# Binder mutations against ThiS

The target is ThiS from Longimonas, a small sulfur-carrier protein of thiamine biosynthesis. Its site combines an exposed strand, a hydrophobic patch and charged loops.

Target sequence: MSTDTAATIQLNGDPRAIDPPHPLMDLLHDLEIHADTQGVAVAINEDVIRREDWADTTVQPGDEVEVIQALQGG

Starting binder, a 91-residue minibinder: QLLRRRGRLEMTLEDARPWLRERNRGKSVAEQIETVDDMLEPLTEAHGAAGEEFIEDMKREVLAANGLPPGALAEMEAAAARLAAAKAARR

All structures and binding effects here are computed, not measured. Each design mutates the best binder so far, called the working design, and is compared with it.

## Methionine in place of Thr12

Binder loop residue Thr12 grazes target Leu71. Does this mutation improve or spoil binding?

Prediction: It spoils it badly. No reliable pose emerges, leaving the cause unclear.

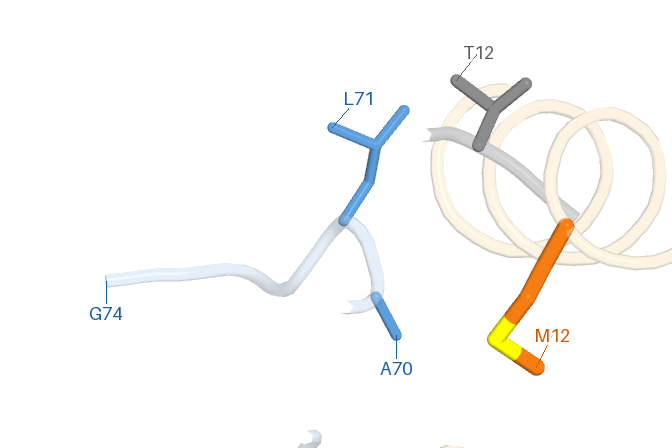
Methionine in place of Thr12 near target Ala70, Leu71 and Gly74, with the old side chain gray, the new orange and target residues blue. Throughout, dashed lines are the polar contacts of just the one model drawn; the text counts only contacts that most of the models share.

## Proline in place of Ala46

Ala46, in the binder's second helix, brushes target Gln72. Does proline give the target a stronger partner?

Prediction: No, a weaker one. The pose is uncertain; proline, lacking a backbone NH, may disrupt the helix.

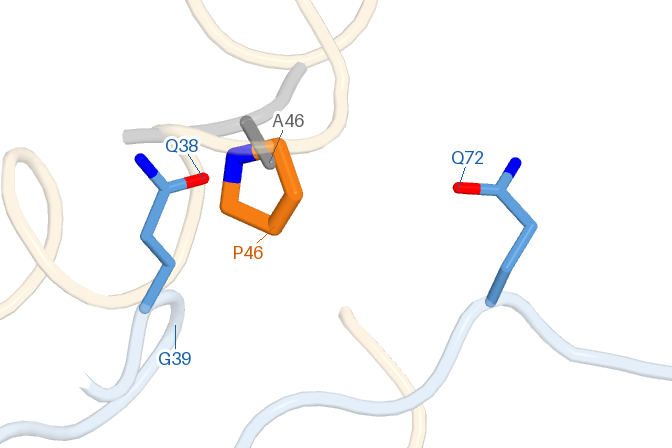
Proline in place of Ala46, with target Gln38, Gly39 and Gln72.

## Tyrosine in place of Lys87

Lys87, in the binder's fourth helix, forms a salt bridge with target Asp47. Does tyrosine make the binder less effective?

Prediction: Yes, less effective. The model finds no dependable pose, but losing the charge pair is a plausible cost.

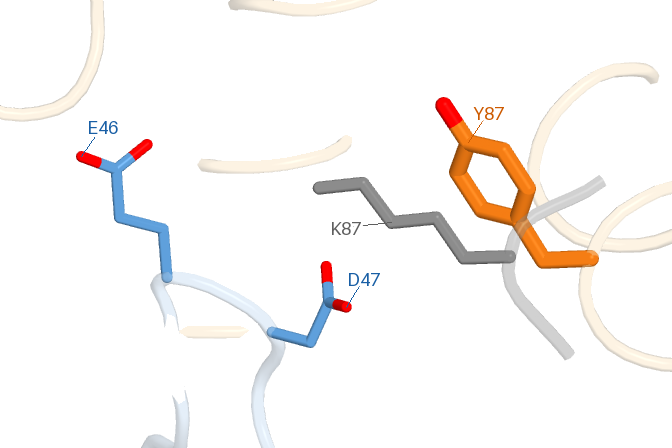
Tyrosine in place of Lys87, with target Glu46 and Asp47.

## Tryptophan in place of Met11

Binder strand residue Met11 rests on target Ile68 and makes backbone hydrogen bonds with Gln69 and Leu71. Does tryptophan help or harm binding?

Prediction: It harms it. The pose is unresolved; the rigid ring may fit less readily than flexible methionine.

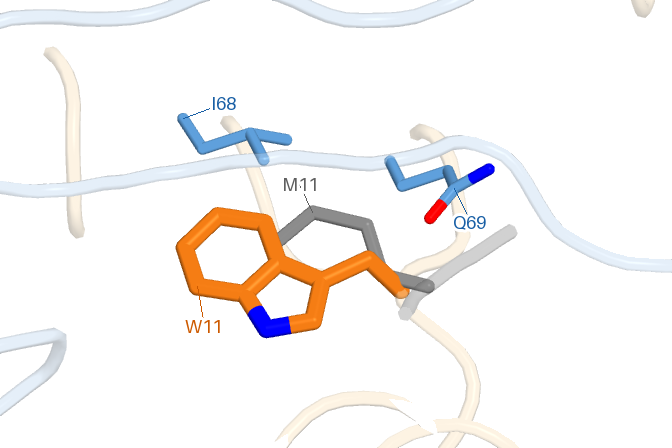
Tryptophan in place of Met11, with target Ile68 and Gln69.

## Methionine in place of Arg8, tryptophan in place of Met11

Binder loop residue Arg8 touches target Val67 and hydrogen-bonds to Gln69 and the Leu31 backbone. Met11 lies on target Ile68. Does this pair make a stronger partner?

Prediction: No, a roughly equivalent one. Trp11 keeps methionine's contacts, while Met8 nestles against target Leu31, Ile33, Val67 and Gln69. Since tryptophan alone fares worse, this hydrophobic packing may offset its cost.

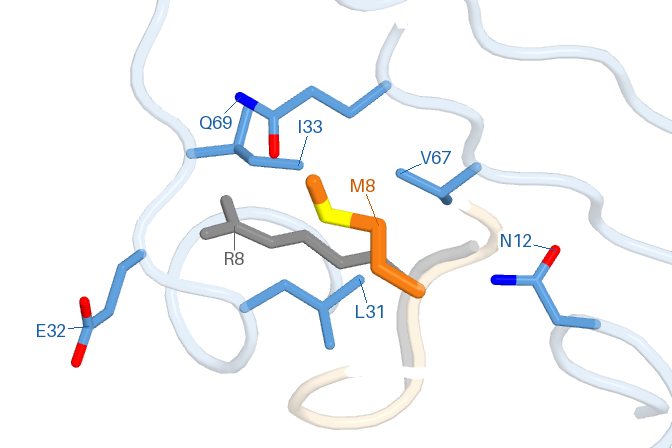
Methionine in place of Arg8, with target Leu31, Ile33, Val67 and Gln69.

## Alanine in place of Pro42

Pro42, in the binder's second helix, sits against target Ala41. Does alanine render the binder less effective?

Prediction: No, far more effective, and this becomes the working design. Ala42 touches target Gly39 and Ala41, and binder Trp19 gains contact with target Ala43. Alanine probably steadies the helix while allowing a close approach.

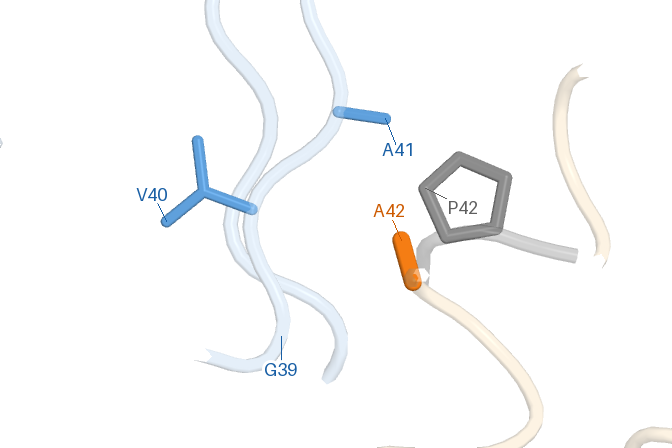
Alanine in place of Pro42, with target Gly39, Val40 and Ala41.

## Asparagine in place of Asp38, serine in place of Ala84

Binder Asp38, in the second helix, touches target Val48 and forms a salt bridge with Arg50. Binder Ala84, in the fourth, has no steady contact. Do these mutations improve or spoil binding?

Prediction: They improve it, and both are kept. Asn38 trades the salt bridge for a hydrogen bond to the target's Val48 backbone, plausibly through its amide NH2. Ser84 grazes target Arg50. Either mutation could be responsible.

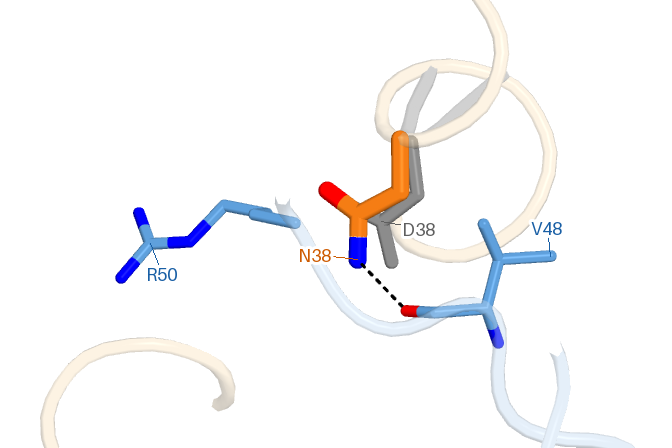
Asparagine in place of Asp38, with target Val48 and Arg50.

## Arginine in place of Lys27

Binder loop residue Lys27 lies against target Glu46 and hydrogen-bonds to its backbone. Does arginine offer a stronger partner?

Prediction: No, a much weaker one. Arg27 keeps those contacts and adds a salt bridge to target Asp47, while binder Arg23 loses one to Glu46. That exchange hardly explains so large a drop.

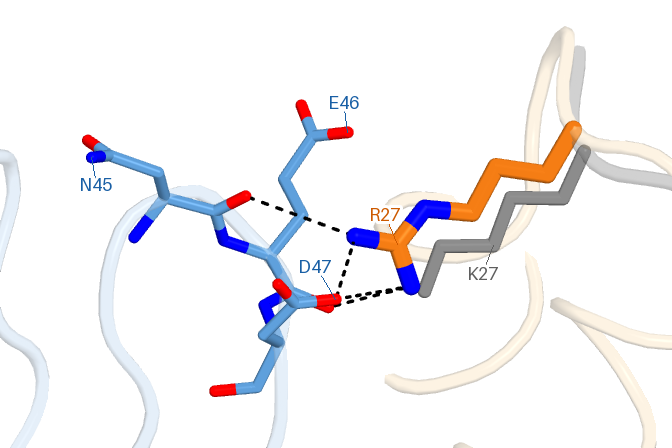
Arginine in place of Lys27, with target Asn45, Glu46 and Asp47.

## Tyrosine in place of Met39, isoleucine in place of Leu43

In the binder's second helix, Met39 covers target Ala41 and Val48, while Leu43 just reaches Ala70. Does this pair make the binder less effective?

Prediction: Yes, far less effective. Ile43 contacts target Ala41 and Ala70, but Tyr39 loses Val48. Either stiffer side chain may disturb the fit.

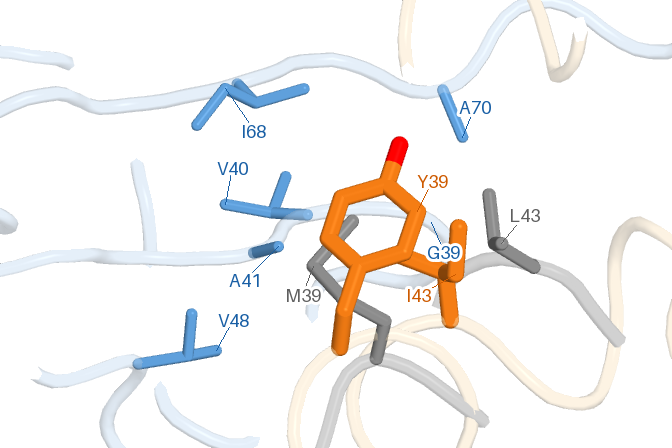
Tyrosine in place of Met39 and isoleucine in place of Leu43, with target Ala41, Val48 and Ala70.

## Methionine in place of Trp19, phenylalanine in place of Ala42

Trp19, in the binder's first helix, spans target Ala43, Val48, Glu66 and Ile68, hydrogen-bonding to Glu66. Binder Ala42 meets target Gly39, Val40 and Ala41. Do these mutations help or harm binding?

Prediction: They harm it greatly. Met19 only skims target Ile68, although Phe42 extends to Ile68, Gln69 and Ala70. Losing the indole, crowding position 42, or both could be to blame.

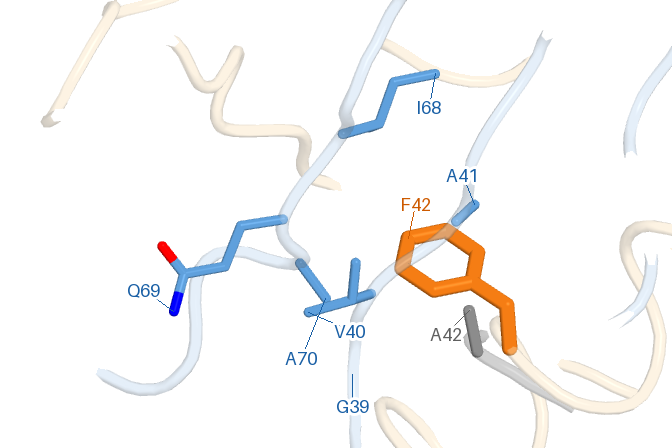
Phenylalanine in place of Ala42, with target Gly39 to Ala41 and Ile68 to Ala70.

## Asparagine in place of His47

His47, in the binder's second helix, touches target Gln72 and hydrogen-bonds to the Leu71 backbone. Does asparagine make a stronger partner?

Prediction: Yes, a stronger one, which becomes the working design. Asn47 hydrogen-bonds to the backbones of target Leu71 and Gly73, and binder Leu13 gains a backbone bond to Gly73. The compact amide seems to secure the target's tail.

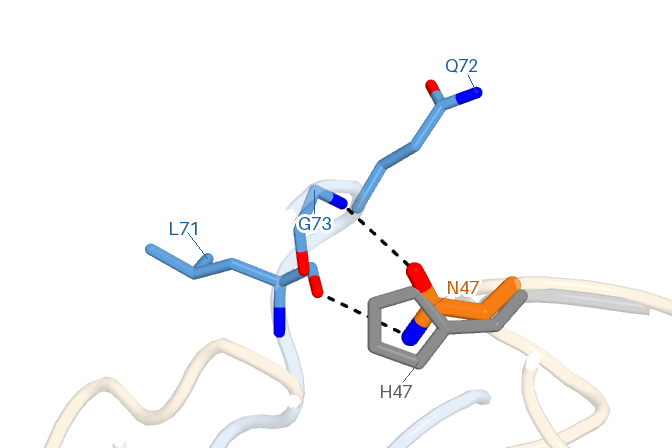
Asparagine in place of His47, with target Leu71, Gln72 and Gly73.

## Valine in place of Met11

Binder Met11 still rests on target Ile68, its backbone paired with Gln69 and Leu71. Does valine leave the binder less effective?

Prediction: Yes, less effective. Val11 retains these contacts, but binder Leu9 loses touch with target Glu66. Methionine may fill this space better than either a shorter or a bulkier residue.

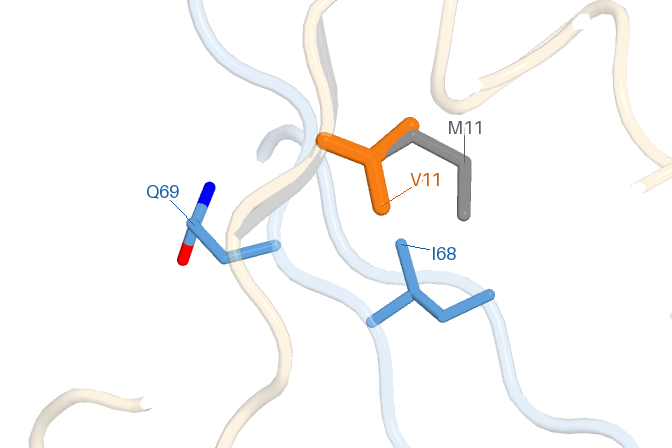
Valine in place of Met11, with target Ile68 and Gln69.

## Valine in place of Thr44

Thr44, in the binder's second helix, makes no lasting target contact. Does valine improve or spoil binding?

Prediction: It seems to do neither, and Thr44 stays. The similarly sized valine also remains clear of the target, which probably explains the tie.

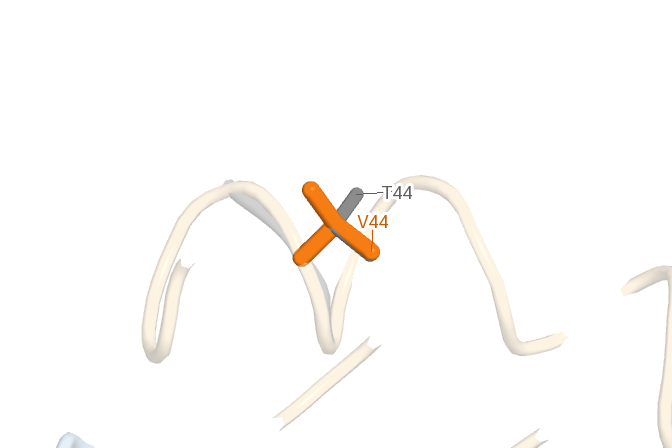
Valine in place of Thr44, with no target residue close enough to draw.

## Tyrosine in place of both Arg8 and Glu41

Binder Arg8 now touches target Ile33 and hydrogen-bonds to Gln69 and the Leu31 and Glu32 backbones. Glu41, in the binder's second helix, forms a salt bridge with target Arg51. Do the tyrosines give a stronger partner?

Prediction: No, a far weaker one. Tyr8 lies against target Val67 and Gln69 without those hydrogen bonds, and Tyr41 scarcely reaches Arg51. Either polar loss could matter.

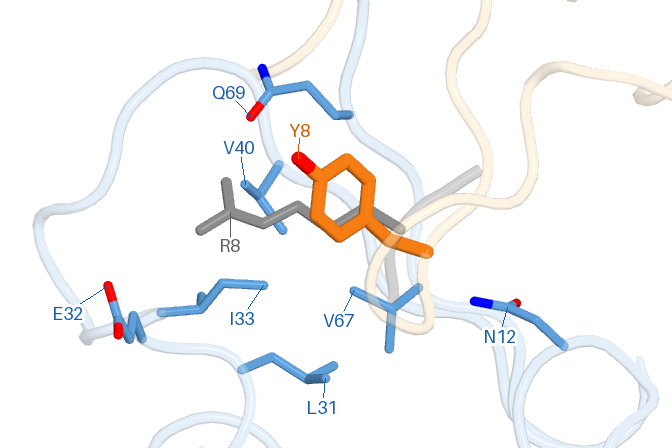
Tyrosine in place of Arg8, with target Leu31, Glu32, Ile33, Val67 and Gln69.

## Lysine in place of Arg4, glutamate in place of Leu40

Binder loop residue Arg4 hydrogen-bonds to the target's Asn12 backbone and forms a salt bridge with Asp14. Leu40, in the binder's second helix, has no steady contact. Is the mutated binder less effective?

Prediction: No, more effective, and both mutations carry forward. Lys4 reproduces arginine's interactions and Glu40 stays off the target, so the contacts leave the gain unexplained.

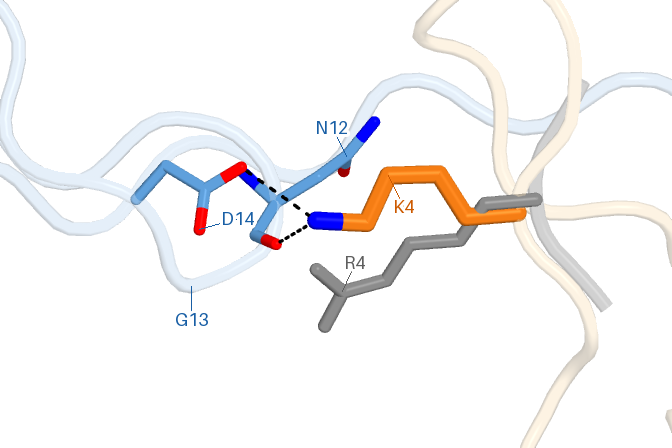
Lysine in place of Arg4, with target Asn12, Gly13 and Asp14.

## Aspartate in place of Ala42

Binder Ala42 fits against target Gly39, Val40 and Ala41. Does aspartate help or harm binding?

Prediction: It harms it severely. Asp42 gains a salt bridge to target Arg51 but abandons that packing. This close, largely nonpolar spot probably accommodates a carboxylate poorly.

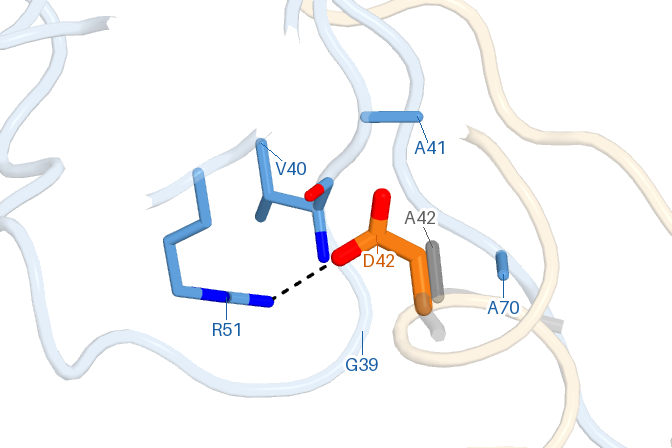
Aspartate in place of Ala42, with target Gly39, Val40, Ala41 and Arg51.

## Tyrosine in place of Arg8, tryptophan in place of Asn38

Binder Arg8 hydrogen-bonds to target Leu31 and Gln69, and binder Asn38 to the target's Val48 backbone. Do the aromatic rings make a stronger partner?

Prediction: No, a much weaker one. Both rings pack widely, but those hydrogen bonds vanish. Trp38 reaches target Ala43 and Val48, which binder Trp19 loses, suggesting competition for one patch. Neither mutation's share is isolated.

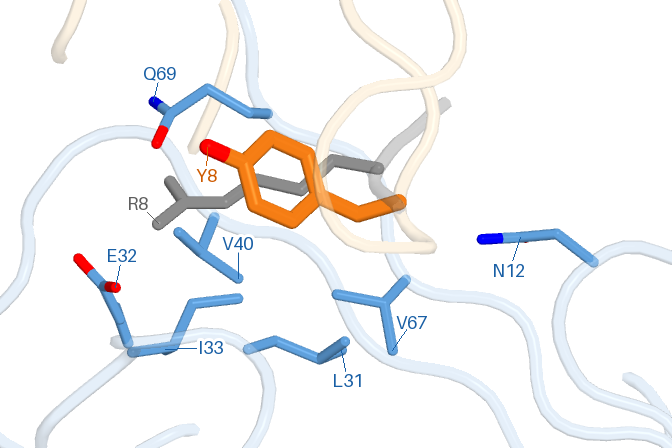
Tyrosine in place of Arg8, with target Leu31, Ile33, Val67 and Gln69.

## The overall best design

The best design carries Lys4, Asn38, Glu40, Ala42, Asn47 and Ser84. It is predicted to bind far better than the start, with a confidently modelled interface.

Final sequence: QLLKRRGRLEMTLEDARPWLRERNRGKSVAEQIETVDNMEEALTEANGAAGEEFIEDMKREVLAANGLPPGALAEMEAAAARLSAAKAARR

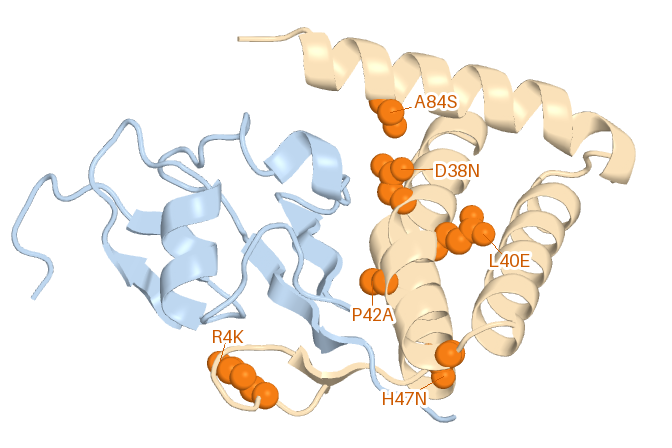
The final complex, target pale blue and binder pale orange, with side chains that differ from the start as orange spheres.

## What this target wants

The predictions favor a binder strand, Leu9 to Met11, paired with the backbone of target Val67, Gln69 and Leu71. Binder Met11, Trp19 and Met39 cover the hydrophobic surface around target Ile68 and Val48. Position 42 does best with small, nonpolar alanine. Asparagine suits the target backbone at binder position 47 and possibly 38.

Around this core, the favored design pairs binder Lys4 with target Asp14, Arg23 with Glu66, Glu41 and Glu45 with Arg51, and Lys87 with Asp47, while Arg8 supplies hydrogen bonds.

The predictions argue against proline at binder positions 42 and 46, aspartate at 42, methionine at 12, arginine at 27, tyrosine at 87, and valine or tryptophan alone at 11. Every paired mutation introducing an aromatic ring at best ties, so extra contacts alone are no sign of a better design.